The target was a HEAT repeat domain-containing protein from an unclassified Spirochaetota bacterium, possibly a single domain of it: MERNMKKFFIAIMSVMLMSTLLYSADKSAKQYIADLDPAKDEAVIVAAADWCGKEKEKGAISSLTALCTDSREAVRLHAVMALGYIGKEDAVDALNKRLLTDESAEVRYAAVLATVRIGSKKSLEAWKEAKEKENDPFIKDFLVKMEEKARGK

The starting binder was a nanobody (VHH): EVQLLESGGGLVQPGGSLRLSCAASGRTDGIWRMGWFRQAPGKGREFVATINLLGDNTYYGDSVKGRFTISRDNSKNTAYLQMNSLRAEDTAVYYCAAVKFGIDDVYDPSEYDYWGQGTQVTVSS

The site lay mostly on the target's helices, with loops contributing Lys56 and Gly119. The binder's CDR1 met target Val116, Trp127 and Ala150, chiefly through Trp32. CDR2 reached from target Ala150 across to Tyr85 and Lys56, with binder Asp56 forming a salt bridge to target Arg117. CDR3 lay along target Glu89, Gly119, Lys121 and Leu124. Residues are numbered sequentially along each chain, not by an antibody convention.

Nothing was measured in the laboratory; every structure and every effect on binding was computed. Each step altered the working design, the best sequence up to that point.

## Step 1: G102S

Binder Gly102, in CDR3, made a backbone-to-backbone hydrogen bond with target Gly119. With G102S engineered in, the target was predicted to find the binder a looser partner, and the mutation was dropped. The variant could not be placed reliably on the target. Two backbones approaching so closely may leave little room for even a small side chain.

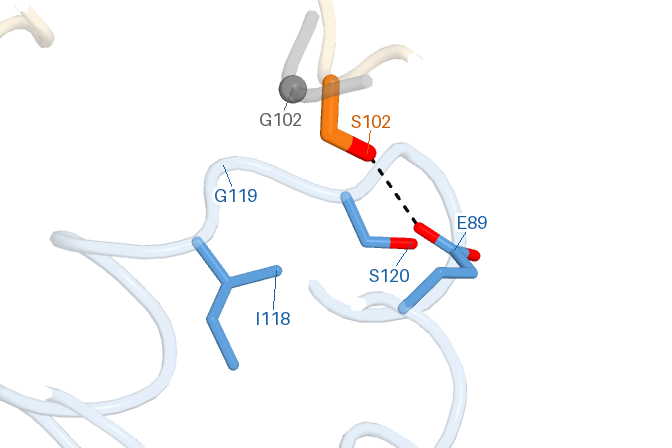
G102S beside target Glu89, Ile118, Gly119 and Ser120, with the old residue gray, the new one orange and the target blue. In every panel, a dashed line is a polar contact in that particular model; some don't hold up in repeat predictions, and the text doesn't count them.

## Step 2: G30D

Binder Gly30, in CDR1, hydrogen-bonded through its backbone to that of target Ala150. Computed against the working design, G30D was negative for binding and was set aside. No dependable complex emerged. Glycine can adopt backbone angles that are costly for other residues, and the loop may have needed that freedom.

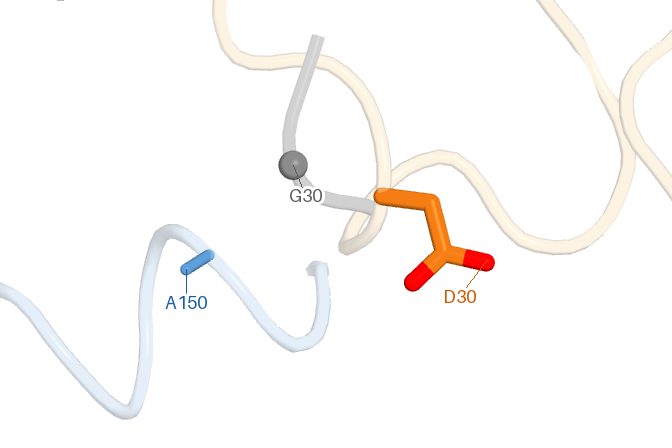
G30D near target Ala150.

## Step 3: F101G

Binder Phe101, in CDR3, rested against target Lys121 and Leu124. Predicted affinity for the F101G variant went down, so phenylalanine stayed. The variant's position on the target was uncertain. Removing the ring probably sacrificed nonpolar contact with the leucine and the hydrocarbon stem of the lysine.

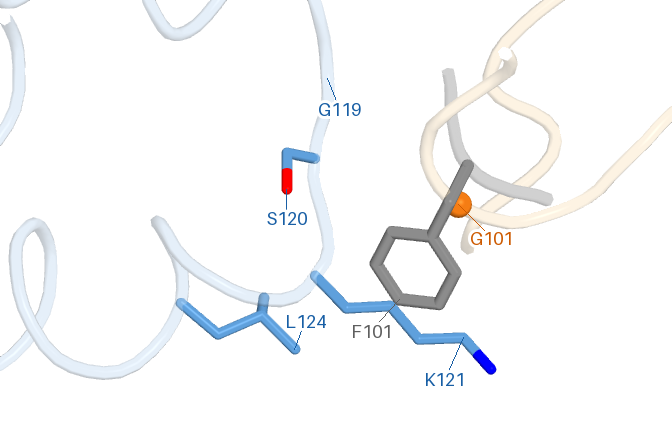
F101G overlaid on the earlier design's pose, with target Gly119, Ser120, Lys121 and Leu124.

## Step 4: L54V and F101Q

Binder Leu54, in CDR2, lay against target Val116, and Phe101 against target Lys121 and Leu124. Introduced together, L54V and F101Q were a predicted setback for binding, and neither was kept. There was no trustworthy model of the new contacts. Valine has a shorter reach than leucine, and glutamine is polar, so either could have weakened the nonpolar interface.

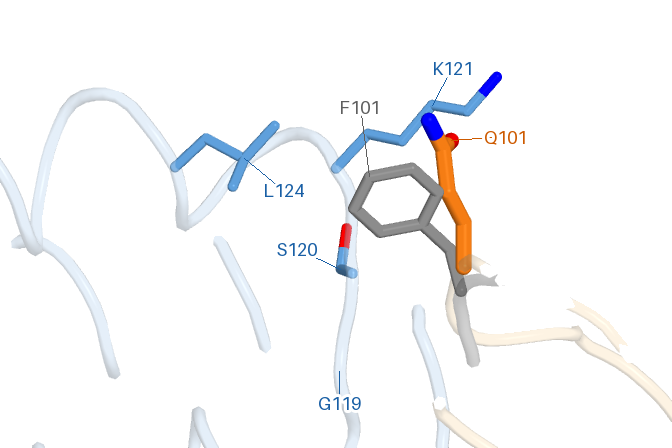
F101Q superimposed on the earlier design's pose, among target Gly119, Ser120, Lys121 and Leu124.

## Step 5: L53R

Binder Leu53, in CDR2, touched target Ala150. Following L53R, the target was expected to be bound less well, and leucine was retained. The prediction did not settle on a clear binding mode. A long, positive side chain was probably a poor match for a spot flanked by the target's nonpolar Met146 and positive Lys149.

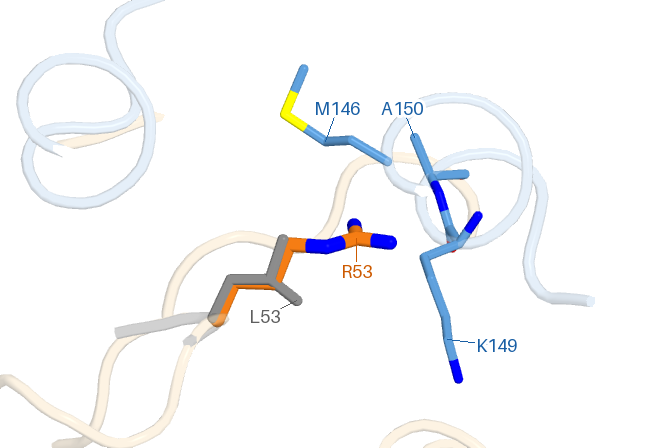
L53R with target Met146, Lys149 and Ala150.

## Step 6: N52G and I103V

Binder Asn52, in CDR2, only grazed target Arg117, as Ile103 in CDR3 did target Gly87. With N52G and I103V built in, the target was predicted to gain a tighter partner, and the double mutant became the working design.

Gly52 made no lasting contact, and Val103 brushed target Ile118 and Gly119. Elsewhere, binder Asp29 gained a salt bridge to target Lys149, Trp32 leaned on the same lysine, and Asn57 met target Arg117. Binder Asp104 lost its hydrogen bonds to target Lys88 and Glu89. Trimming two marginal side chains may have let the loops settle differently, although neither mutation could be credited alone.

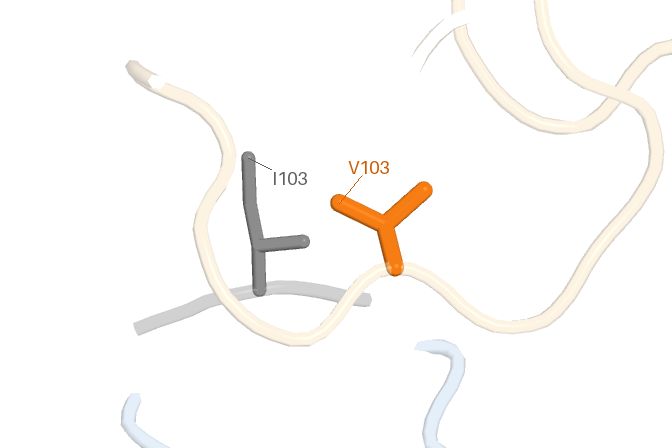
I103V, with no target residue near enough to be drawn.

## Step 7: Y59V

Binder Tyr59, in CDR2, lay against target Lys56 and hydrogen-bonded to the backbone of target Ile86. The computed effect of Y59V on binding was negative, and it was discarded.

Val59 had no consistent contact with the target. Binder Asn57 gained a hydrogen bond to the backbone of target Arg117, but the Asp29 salt bridge was lost, as was the contact between binder Leu53 and target Met146. A short side chain apparently could not span the gap that tyrosine had bridged.

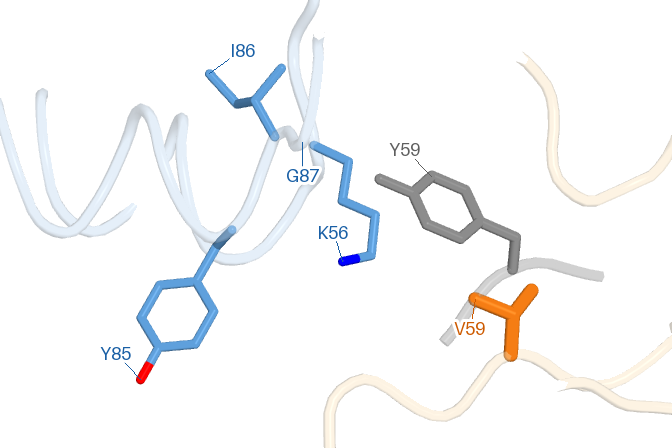
Y59V with target Lys56, Tyr85, Ile86 and Gly87.

## Step 8: T58P

Binder Thr58, in CDR2, was by now only in light contact with target Lys56. Predicted affinity rose with T58P, which joined the working design.

Pro58 touched the lysine just as lightly. However, binder Asn57 exchanged its contact with target Arg117 for hydrogen bonds to target Lys56 and the backbone of Tyr85, while binder Arg33 bonded to the backbone of target Arg117. Proline restricts the backbone, and it may have held CDR2 in a shape that suited its neighbors.

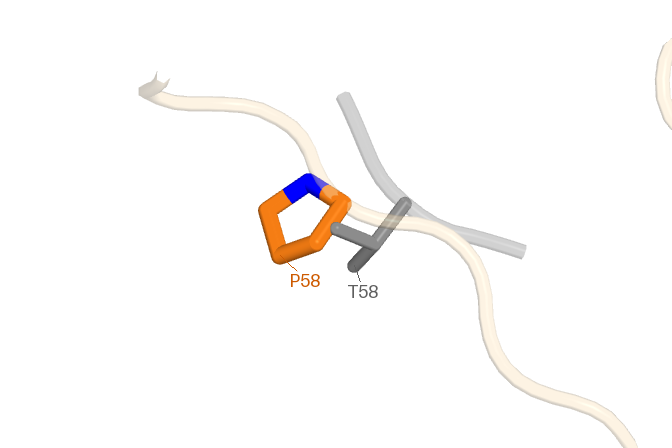
T58P, with no target residue within drawing distance.

## Step 9: N57Q and F101L

Binder Asn57 hydrogen-bonded to target Lys56 and the backbone of Tyr85, and also rested on that tyrosine. Binder Phe101 now covered target Gly119, Ser120, Lys121, Trp127 and Ala150. Together, N57Q and F101L were a large setback for modelled binding and were rejected.

Gln57 lay against target Tyr85 and Arg117 but made neither hydrogen bond. Leu101 reached target Gly119, Leu124 and Trp127, losing the other three contacts, and binder Leu54 parted from target Arg117. New contacts from binder Asp29 and Trp32 to target glycines did not compensate. The longer amide, the missing ring or both could have been responsible.

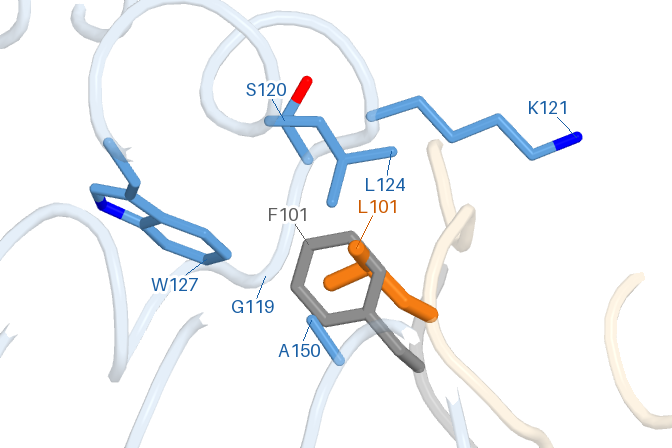
F101L among target Gly119, Ser120, Lys121, Leu124, Trp127 and Ala150.

## Step 10: F101S and D113T

Binder Phe101 occupied the same patch, between target Gly119 and Trp127, whereas Asp113 in CDR3 had no regular target contact. After F101S and D113T, the target was predicted to be bound more weakly, so the working design stood.

Ser101 merely skimmed target Lys121, and Thr113 stayed clear of the interface. Loss of the ring was the likelier cause, in keeping with step 3, although the pairing left this unproven.

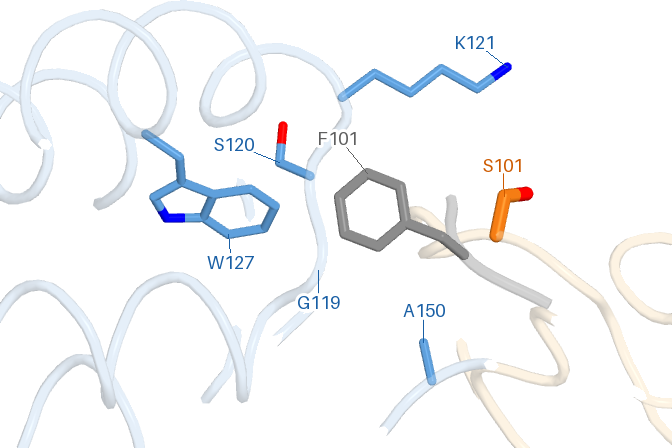
F101S with target Gly119, Ser120, Lys121, Trp127 and Ala150.

## Step 11: L54R and Y59S

Binder Leu54 nestled against target Leu113, Val116 and Arg117, while Tyr59 lay along target Lys56. Carrying L54R and Y59S, the binder was predicted to be a far looser partner, and both were abandoned. No credible arrangement of the complex was found. Arginine would have brought charge into a largely nonpolar patch beside another arginine, and serine, like valine earlier, probably lacked tyrosine's reach.

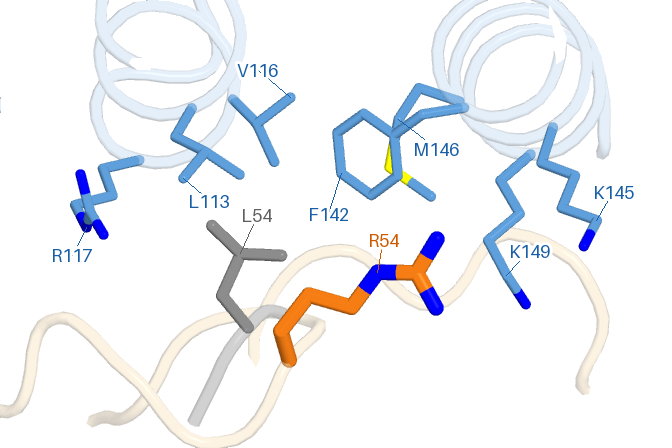
L54R laid onto the earlier design's pose, with target Leu113, Val116, Arg117, Phe142, Lys145, Met146 and Lys149.

## Step 12: V99A

Binder Val99, in CDR3, had no persistent contact with the target. In the computed comparison V99A was essentially flat for binding, and it was not adopted.

Ala99 also stayed off the target. Binder Tyr59 gained hydrogen bonds to the backbone of target Tyr85 and Ile86, and Trp32 met target Gly119. Meanwhile binder Arg33 lost its hydrogen bond, and Phe101 drew away from target Ser120 and Trp127. These shifts may have roughly cancelled.

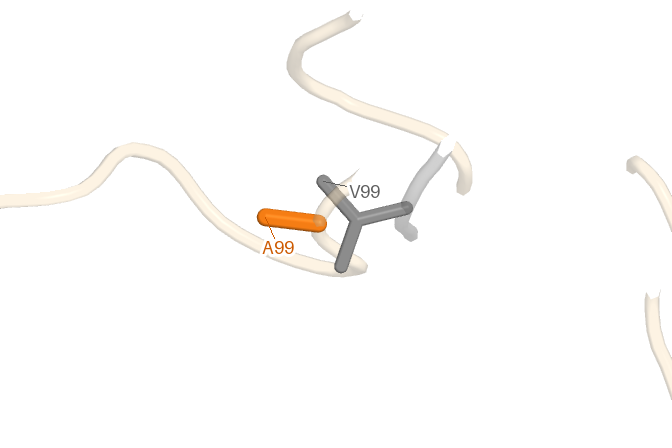
V99A, with no target residue close enough to be shown.

## Step 13: R33W

Binder Arg33, in CDR1, hydrogen-bonded to the backbone of target Arg117. Predicted affinity for the R33W variant went up, and it became the working design.

Trp33 made only glancing contact with target Arg117 and Ile118. Binder Trp32 gained contact with target Gly119, and Asn57 returned to target Arg117 while losing its hydrogen bond to Tyr85. These contacts did not clearly explain the gain. Removing a positive charge from beside the target's arginine may have helped.

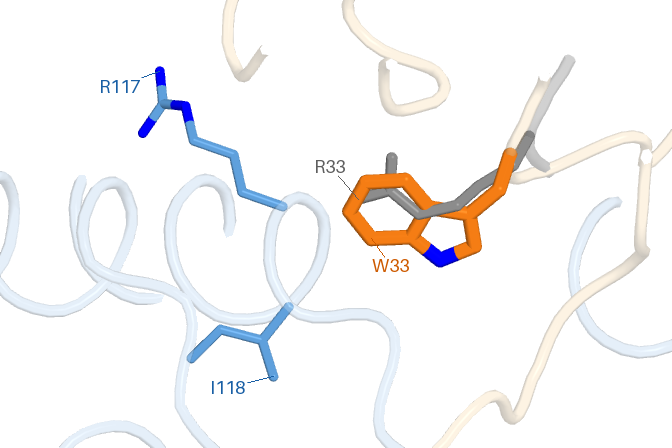
R33W next to target Arg117 and Ile118.

## Step 14: D113N

Binder Asp113 still lay away from the target. D113N was a neutral change for predicted binding, and aspartate was left in place. Asn113 likewise formed no stable contact, which suggested that the charge here mattered little.

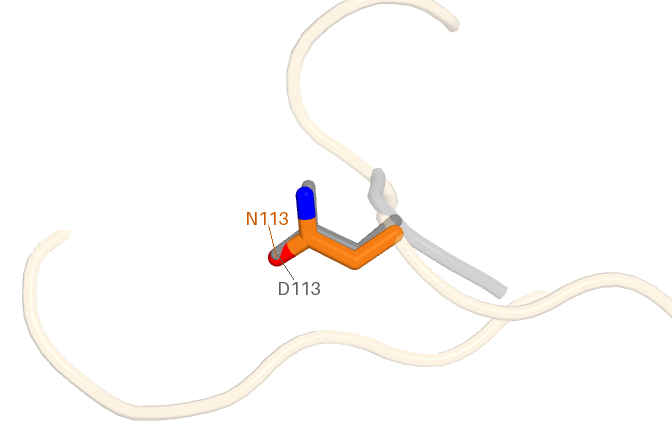
D113N, with no target residue near enough to appear.

## Step 15: L54F

Binder Leu54 sat against target Leu113 and Val116. Following L54F, the target was expected to be bound far less well, and the mutation was rejected. The variant had no well-defined placement. Phenylalanine is also nonpolar, so shape was the likely problem: a broad, rigid ring may not have fitted where leucine did.

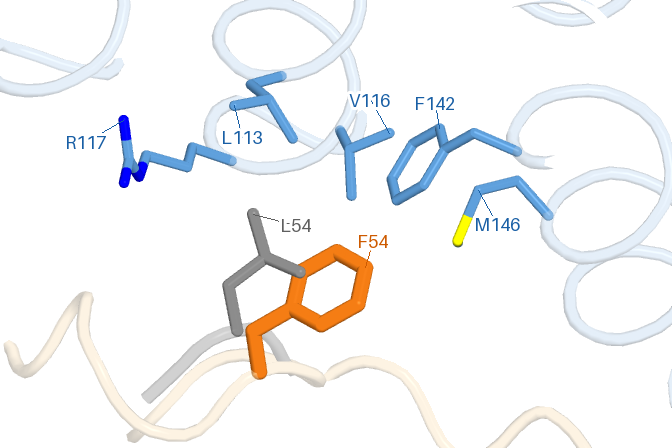
L54F with target Leu113, Val116, Arg117, Phe142 and Met146.

## The final design

The best design was that of step 13, carrying R33W, N52G, T58P and I103V: EVQLLESGGGLVQPGGSLRLSCAASGRTDGIWWMGWFRQAPGKGREFVATIGLLGDNPYYGDSVKGRFTISRDNSKNTAYLQMNSLRAEDTAVYYCAAVKFGVDDVYDPSEYDYWGQGTQVTVSS

Its interface was modelled with confidence, and its predicted binding was far better than that of the starting nanobody.

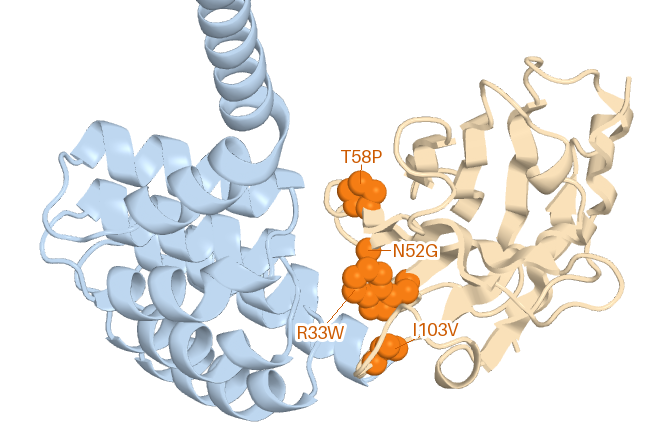
The whole final complex, with the target pale blue, the binder pale orange and side chains that differ from the start as orange spheres.

## What the predictions favored

The predictions favored two aromatic residues at the center of the interface. Binder Phe101 covered target Gly119 to Lys121, Leu124, Trp127 and Ala150, and every variant lacking it fared worse, though only glycine was tried alone. Binder Trp32, never mutated, spanned target Val116, Gly119, Trp127, Lys149 and Ala150. Beside these, leucine suited binder position 53, against target Met146, and position 54, against target Leu113 and Val116.

Around this core, the favored design paired binder Asp29 and Asp56 with target Lys149 and Arg117, although neither salt bridge was tested directly. Binder Asn57 offered a short amide to target Lys56, and Tyr59 a long aromatic side chain. Glycine was preferred at binder positions 30 and 102, where the backbones met in the starting complex.

The predictions argued against adding side chains at those glycines, shortening Phe101 or Tyr59, enlarging Leu54, or bringing arginine to the leucine positions. The gains came from residues with little nonpolar contact of their own: tryptophan at 33, proline at 58, and glycine at 52 together with valine at 103.